Biochemist: What is the target, and where does the binder sit?

Structural biologist: It is a PilZ domain-containing protein from Vibrio. The site combines a helix bearing hydrophobic and basic side chains, a loop rich in arginine and tyrosine, and nearby strands.

Biochemist: The target sequence is: MLKSTTFLSGAIAEKATQQRAYYRLQYPSCARPSLLISGTRYLVSELSEQGLRLLKAHHSLDAVGVKVRGELSLHDNTELSLAGHVIRMEEKEVIVKLDAGPSFKNMLDEQRFMRSNYPEIT

The starting minibinder, 63 residues long, is: NFDLDPENMSDEEIERYQKIALALWLLSQRGGGEEGKALARMARQLYFALYPEINPADEDDDI

Computed backbone of the complex, before any changes:
């Protein structure tokens, strides 16, 4: 019985296109969660399984390669320990690539919350 | 690839496909190996088909 599931999975893998981009959730300004790094809060403007965007605060996190590790509470009260490093800086945001980011389920549940509570605000 | 038309789907149909995407992902977490990876990719593809307005970041985004 497991053998049939294994074969189906393999065939389906050939159908799936390679390494599609991960879903990126853009938060409206009134619902941005905070990433807590060593007692300092940074607002999260965008979240995905592979990265996030933080609003700049007092020139912190201001170089490519700076390590980022913090705690994030999603809107469903799921608590995440995130880890990564800065890969790019923009005028108002810092872009972080995550080594330990939200799961697919975390992102699906968070997107459901945002669609239910902020359907057309952004 | 999934050929969905979310603009013409009811909320109930969209929810059903969301549940299917989650089920594929959950199965990928128990299967392991290359089969698990393929199931996880399918879950993401289905989710993108439900929300085609979800843009991958432009070509130079790494997240």
């Amino acid at each position: 019985m497991l053998k049939s599931t294994t074969f189906l999975s393999g065939a389906i893998a050939e159908k799936a296109t390679q390494q599609r981009a991960y879903y990126r959730l853009q938060y409206p300004s009134c619902a941005r969660p905070s990433l807590l790094i060593s007692g300092t809060r940074y607002l999260v403007s965008e979240l995905s399984e592979q990265g996030l965007r933080l609003l700049k605060a007092h020139h912190s996190l201001d170089a490519v390669g700076v390590k980022v590790r913090g705690e994030l509470s999603l809107h469903d009260n799921t608590e995440l320990s995130l880890a990564g490093h800065v890969i790019r800086m923009e005028e108002k945001e810092v872009i972080v690539k995550l080594d330990a980011g939200p799961s697919f389920k975390n992102m699906l549940d968070e997107q459901r919350f945002m669609r239910s509570n902020y359907p057309e605000i952004t | 690839n999934f050929d969905l038309d979310p603009e013409n789907m009811s909320d109930e149909e969209i929810e059903r496909y969301q549940k299917i995407a989650l089920a594929l992902w959950l199965l990928s977490q128990r299967g392991g190996g290359e089969e698990g990876k393929a199931l996880a990719r399918m879950a993401r593809q289905l989710y993108f088909a439900l929300y085609p307005e979800i843009n991958p970041a432009d070509e130079d985004d790494d997240i």

How do they meet?

Structural biologist: The structures and binding effects, however plausible, are all computed rather than measured. Two binder helices gather around target Phe104, and the binder's acidic tail reaches target Arg24, Arg53 and Arg88. Each design modifies the running best, initially this sequence.

Biochemist: What about Ala21→Ile with Leu22→Asn in the binder's first helix?

Structural biologist: Ala21 grazes target Phe104, and Leu22 rests against target Lys105. The pair is expected to hurt. No reliable pose emerges, and neither mutation can be singled out.

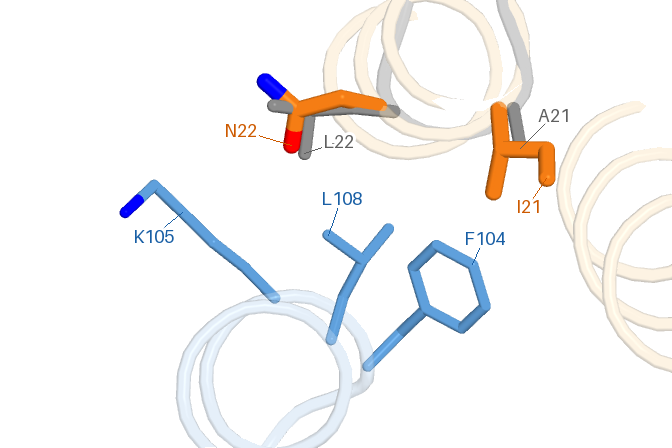
Ala21→Ile and Leu22→Asn overlaid on the earlier pose near target Phe104 and Lys105, with old side chains gray, new ones orange and target residues blue. Throughout, dashed lines are the polar contacts of just the one model drawn; the text counts only contacts that most of the models share.

Biochemist: And Phe48→Ile in the second helix?

Structural biologist: Phe48 lies along the target loop from Arg20 to Tyr23. Computed binding goes up sharply, making this the running best. Ile48 keeps those contacts except Ala21, and the binder shifts, so a smaller side chain may seat it better.

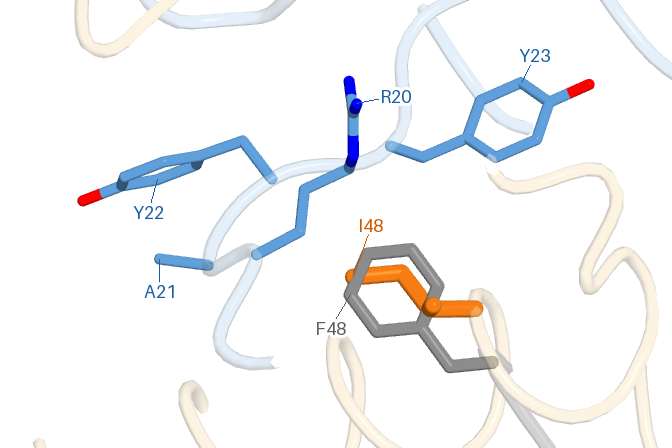
Phe48→Ile beside target Arg20, Tyr22 and Tyr23.

Biochemist: Gln18→Phe, in the first helix?

Structural biologist: Gln18 touches target Arg112. This design scores below the running best. Phe18 adds target Leu108, but binder Glu59 loses its salt bridge to target Arg24, perhaps outweighing that gain.

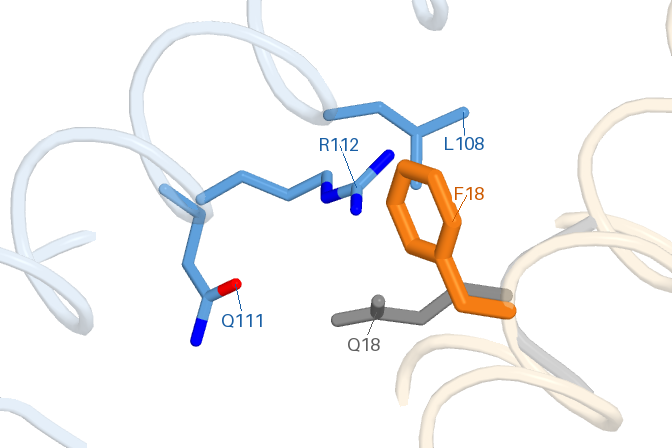
Gln18→Phe near target Leu108 and Arg112.

Biochemist: What does Tyr47→Arg do in the second helix?

Structural biologist: Tyr47 sits among target Tyr23, Phe104, Leu108 and Gln111, hydrogen-bonding to the last. The mutation is predicted to be very damaging. There is no dependable pose, but this largely hydrophobic patch probably disfavors a charge.

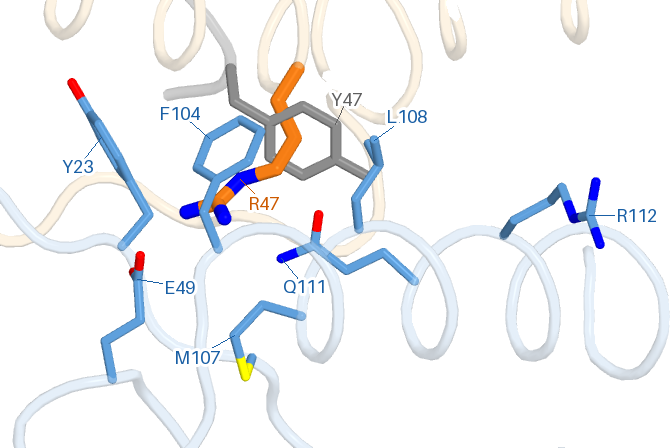
Tyr47→Arg among target Tyr23, Phe104 and Leu108.

Biochemist: And Tyr51→Arg, just past that helix?

Structural biologist: Tyr51 contacts target Tyr23, Gln111 and Arg115. Computed binding goes down steeply. Arg51 lands near target Arg115, suggesting repulsion that new tail contacts cannot offset.

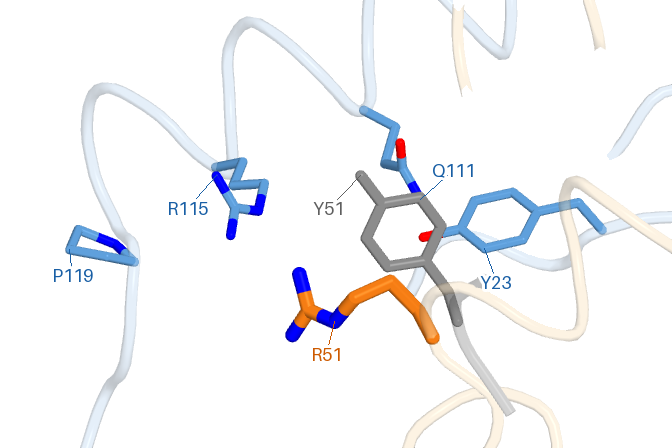
Tyr51→Arg near target Tyr23, Gln111 and Arg115.

Biochemist: How about Tyr47→Met?

Structural biologist: Again the tyrosine fills the patch around target Phe104. This mutation is expected to help and is carried forward. Met47 keeps the same packing partners without the hydrogen bond. Its flexibility may permit the accompanying shift, in which binder Ile14 touches target Arg115 and binder Glu15 forms a salt bridge with it.

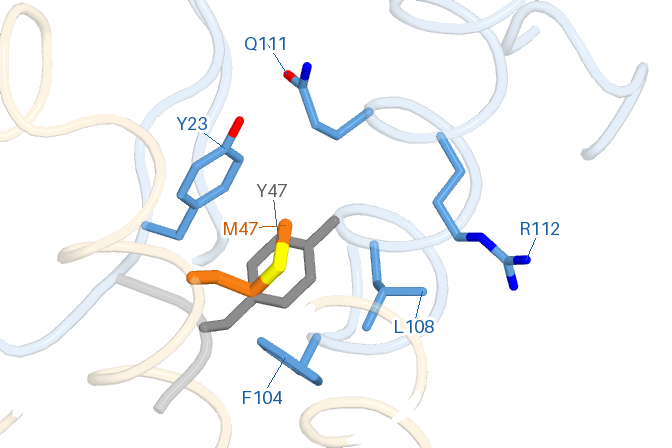
Tyr47→Met among target Tyr23, Phe104, Leu108 and Gln111.

Biochemist: Arg44→Leu in the second helix, with Ile63→Leu at the tail's tip?

Structural biologist: Arg44 lies against target Tyr22 and Phe104 and pairs with Glu49, while Ile63 touches target Gln50, Gly51 and Lys97. The design scores far below the running best and has no trustworthy pose. Losing the salt bridge could matter, though the two effects are inseparable here.

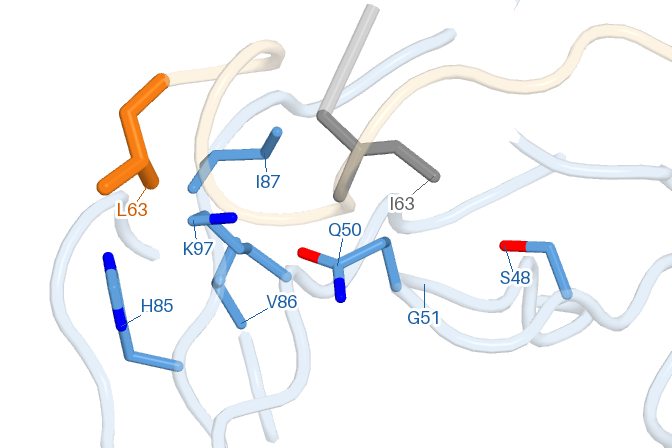
Ile63→Leu overlaid on the earlier pose near target Gln50, Gly51 and Lys97.

Biochemist: What about Met47→Leu?

Structural biologist: Met47 spans the target's hydrophobic patch and Gln111. The swap is computed to be unfavorable. Leu47 keeps the patch but misses Gln111, so an unbranched chain's reach may matter.

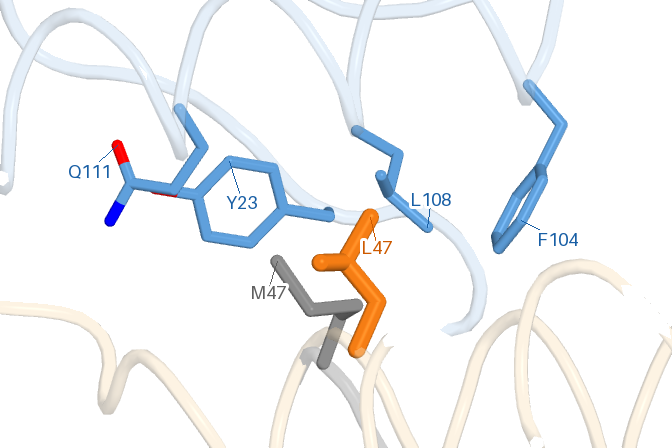
Met47→Leu near target Phe104, Leu108 and Gln111.

Biochemist: Asp62→Gln, in the tail?

Structural biologist: Asp62 forms a salt bridge with target Arg88. The mutation is predicted to be tolerated, without displacing the running best. Gln62 only brushes that arginine, suggesting the bridge is dispensable.

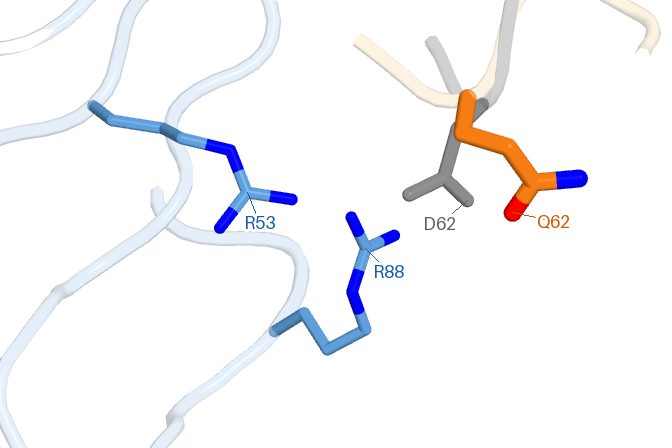
Asp62→Gln near target Arg53 and Arg88.

Biochemist: And Pro56→Glu, earlier in the tail?

Structural biologist: Pro56 skims target Arg20 and Arg24. Computed binding goes down. Glu56 finds no lasting partner, and although other tail residues gain salt bridges, both binder helices lose contacts. Proline may help shape the tail.

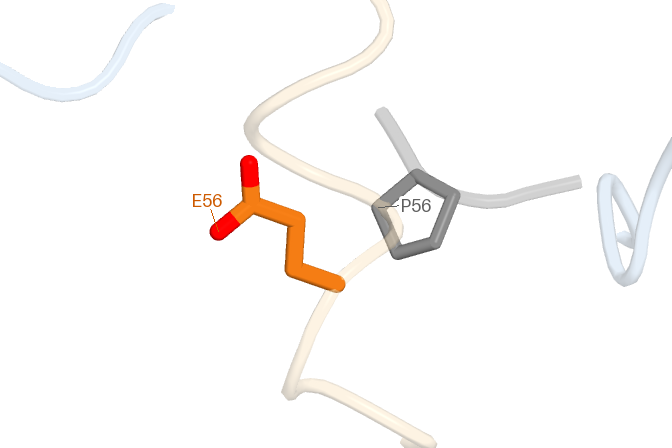
Pro56→Glu, with the earlier binder overlaid on the new pose.

Biochemist: What happens with Ile48→Val?

Structural biologist: Ile48 now covers target Arg20 through Tyr23. Valine is expected to hurt. It retains only Tyr23, so it is probably too short to span that loop.

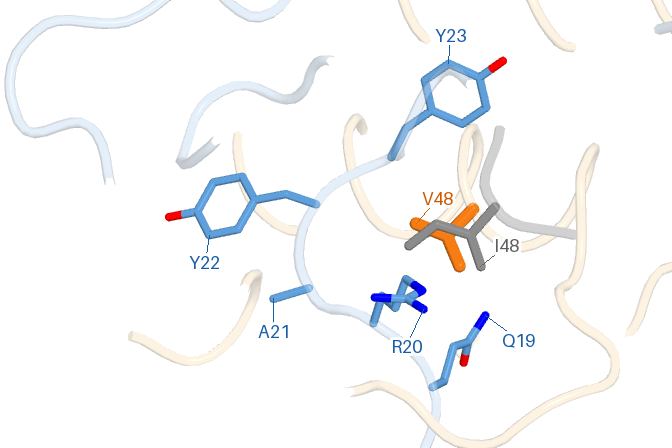
Ile48→Val beside target Arg20 through Tyr23.

Biochemist: And Pro56→Ala?

Structural biologist: The proline has only glancing contact with target Arg20 and Arg24. Alanine scores below it. The Ala56 backbone hydrogen-bonds to target Arg20, but binder Asp60 loses its own bond there, again hinting that proline organizes the tail.

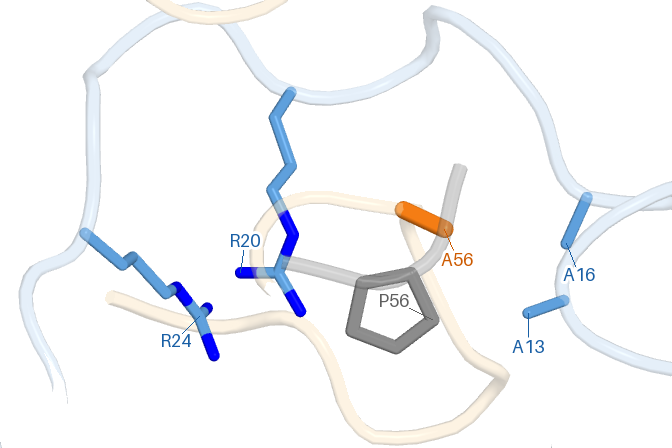
Pro56→Ala near target Arg20 and Arg24.

Biochemist: Asn1→Gln at the N-terminus, with Asn55→Tyr in the tail?

Structural biologist: Asn1 hardly reaches target Gln19. Asn55 nestles against target Arg20, Tyr23 and Arg24, hydrogen-bonding to the Arg24 backbone. Together the mutations are predicted to be damaging. The pose moves, Gln1 has no stable partner, and Tyr55 bonds to target Gln26 instead. Losing the loop contacts may be responsible, but neither mutation is isolated.

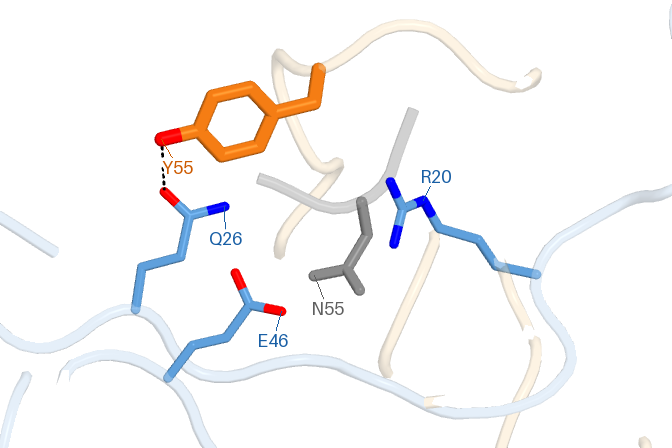
Asn55→Tyr near target Arg20 and Gln26, with the earlier binder overlaid on the new pose.

Biochemist: How does Arg44→Glu fare?

Structural biologist: Arg44 meets target Tyr22, Phe104 and Glu49. Computed binding goes down greatly. In a shifted pose, Glu44 still touches both rings and bonds to the target Tyr23 backbone, but it sits close to Glu49, which likely repels it.

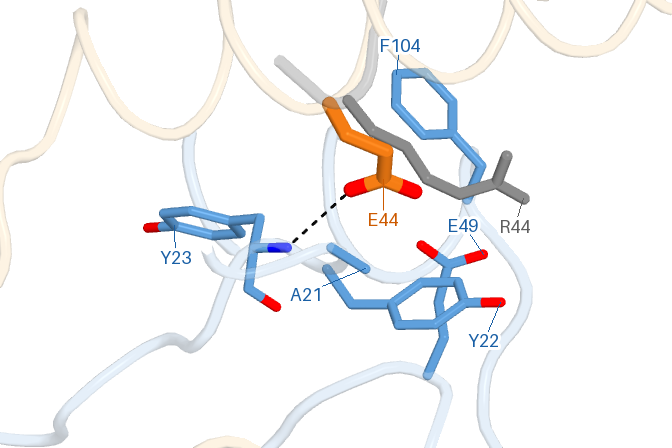
Arg44→Glu near target Tyr22, Glu49 and Phe104.

Biochemist: Asp61→Glu, in the tail?

Structural biologist: Asp61 pairs with target Arg20 and bonds to the target backbone at Ala21 and Tyr22. Computed binding is essentially unchanged, so the running best stays. Glu61 merely grazes target Gln19, but new contacts from binder Asp62 and Ile63 may compensate.

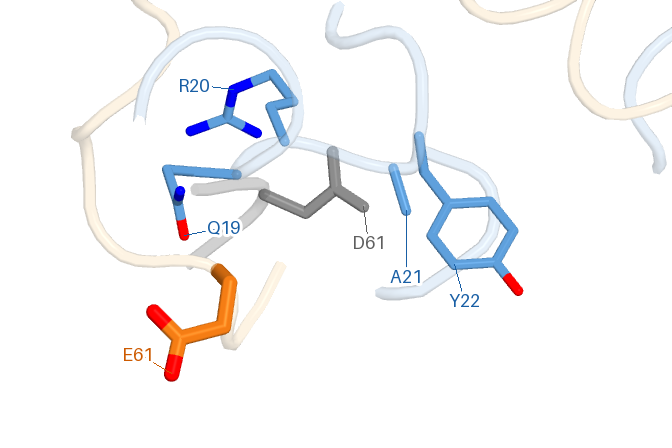
Asp61→Glu beside target Gln19 through Tyr22.

Biochemist: And Arg44→Pro?

Structural biologist: The arginine bridges to target Glu49 while touching Tyr22 and Phe104. This design is computed to be unfavorable. Pro44 keeps only Phe104, so the missing contacts probably count, and proline may also strain the helix.

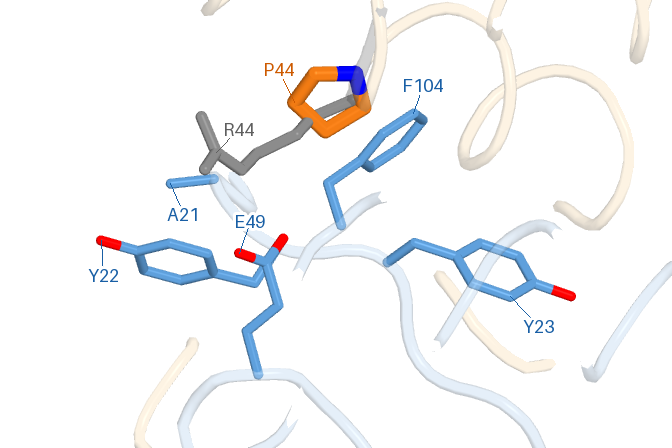
Arg44→Pro near target Tyr22, Glu49 and Phe104.

Biochemist: What about Gln18→Glu with Lys19→Asp in the first helix?

Structural biologist: Gln18 leans on target Arg112, which Lys19 scarcely reaches. The pair is predicted to be advantageous and joins the running best. Both new residues form salt bridges with that arginine. Complementary charge is the likely reason, though each mutation's share is unknown.

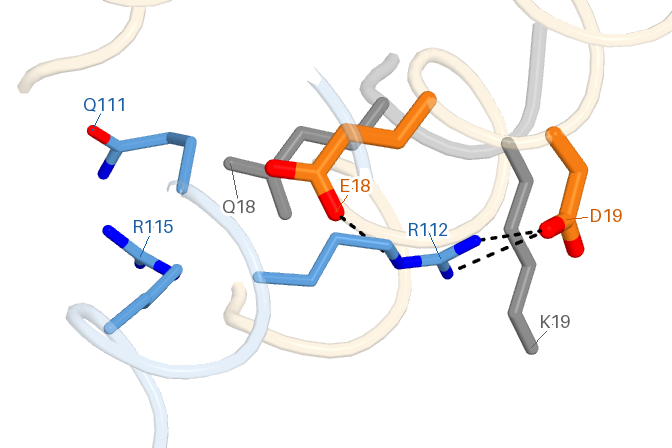
Gln18→Glu and Lys19→Asp near target Arg112 and Arg115.

Biochemist: Ala43→Met, in the second helix?

Structural biologist: Ala43 sits against target Phe104. The mutation is expected to hurt badly. Met43 still touches that ring, but binder Arg44 loses it, and binder Met47 loses target Gln111. Despite gains along the first helix, the added bulk seems to displace its neighbors.

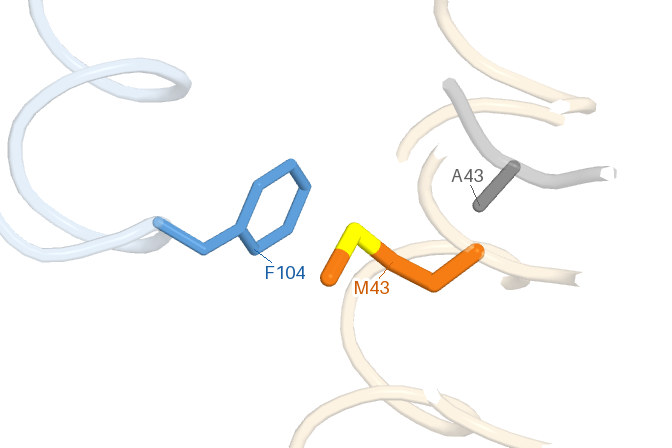
Ala43→Met beside target Phe104.

Biochemist: Which design is best overall?

Structural biologist: The one combining Phe48→Ile, Tyr47→Met, Gln18→Glu and Lys19→Asp. Its computed binding is far above the start's, and its interface is confidently predicted.

Its sequence is: NFDLDPENMSDEEIERYEDIALALWLLSQRGGGEEGKALARMARQLMIALYPEINPADEDDDI

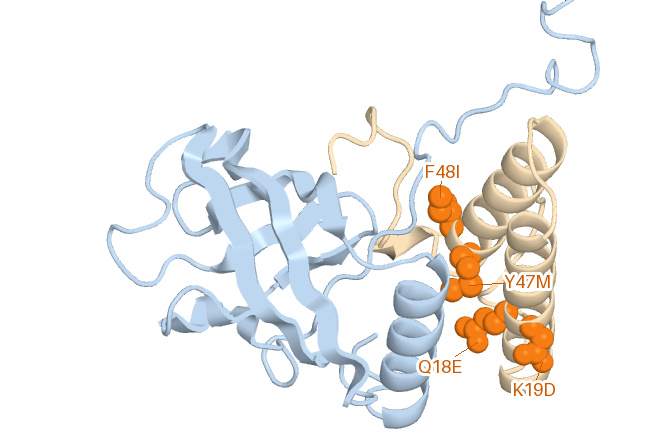
The final complex, with the target pale blue, the binder pale orange and the mutated side chains as orange spheres.

Biochemist: So what does this target want from a binder?

Structural biologist: The predictions favor a closely fitted hydrophobic center bordered by complementary charges. On the binder, that means small Ala43 against target Phe104, flexible Met47 reaching across to target Gln111, and midsized Ile48 along the target's Arg20 to Tyr23 loop. Around them, they favor Arg44 facing target Glu49, Tyr51 against target Tyr23, and an acidic pair at 18 and 19 facing target Arg112. The tail does best keeping Pro56, and possibly Asn55, but tolerates modest changes at 61 and 62. The predictions argue against arginine at 47 or 51, negative charge or proline at 44, bulk at 43, phenylalanine at 18, and either phenylalanine or valine at 48.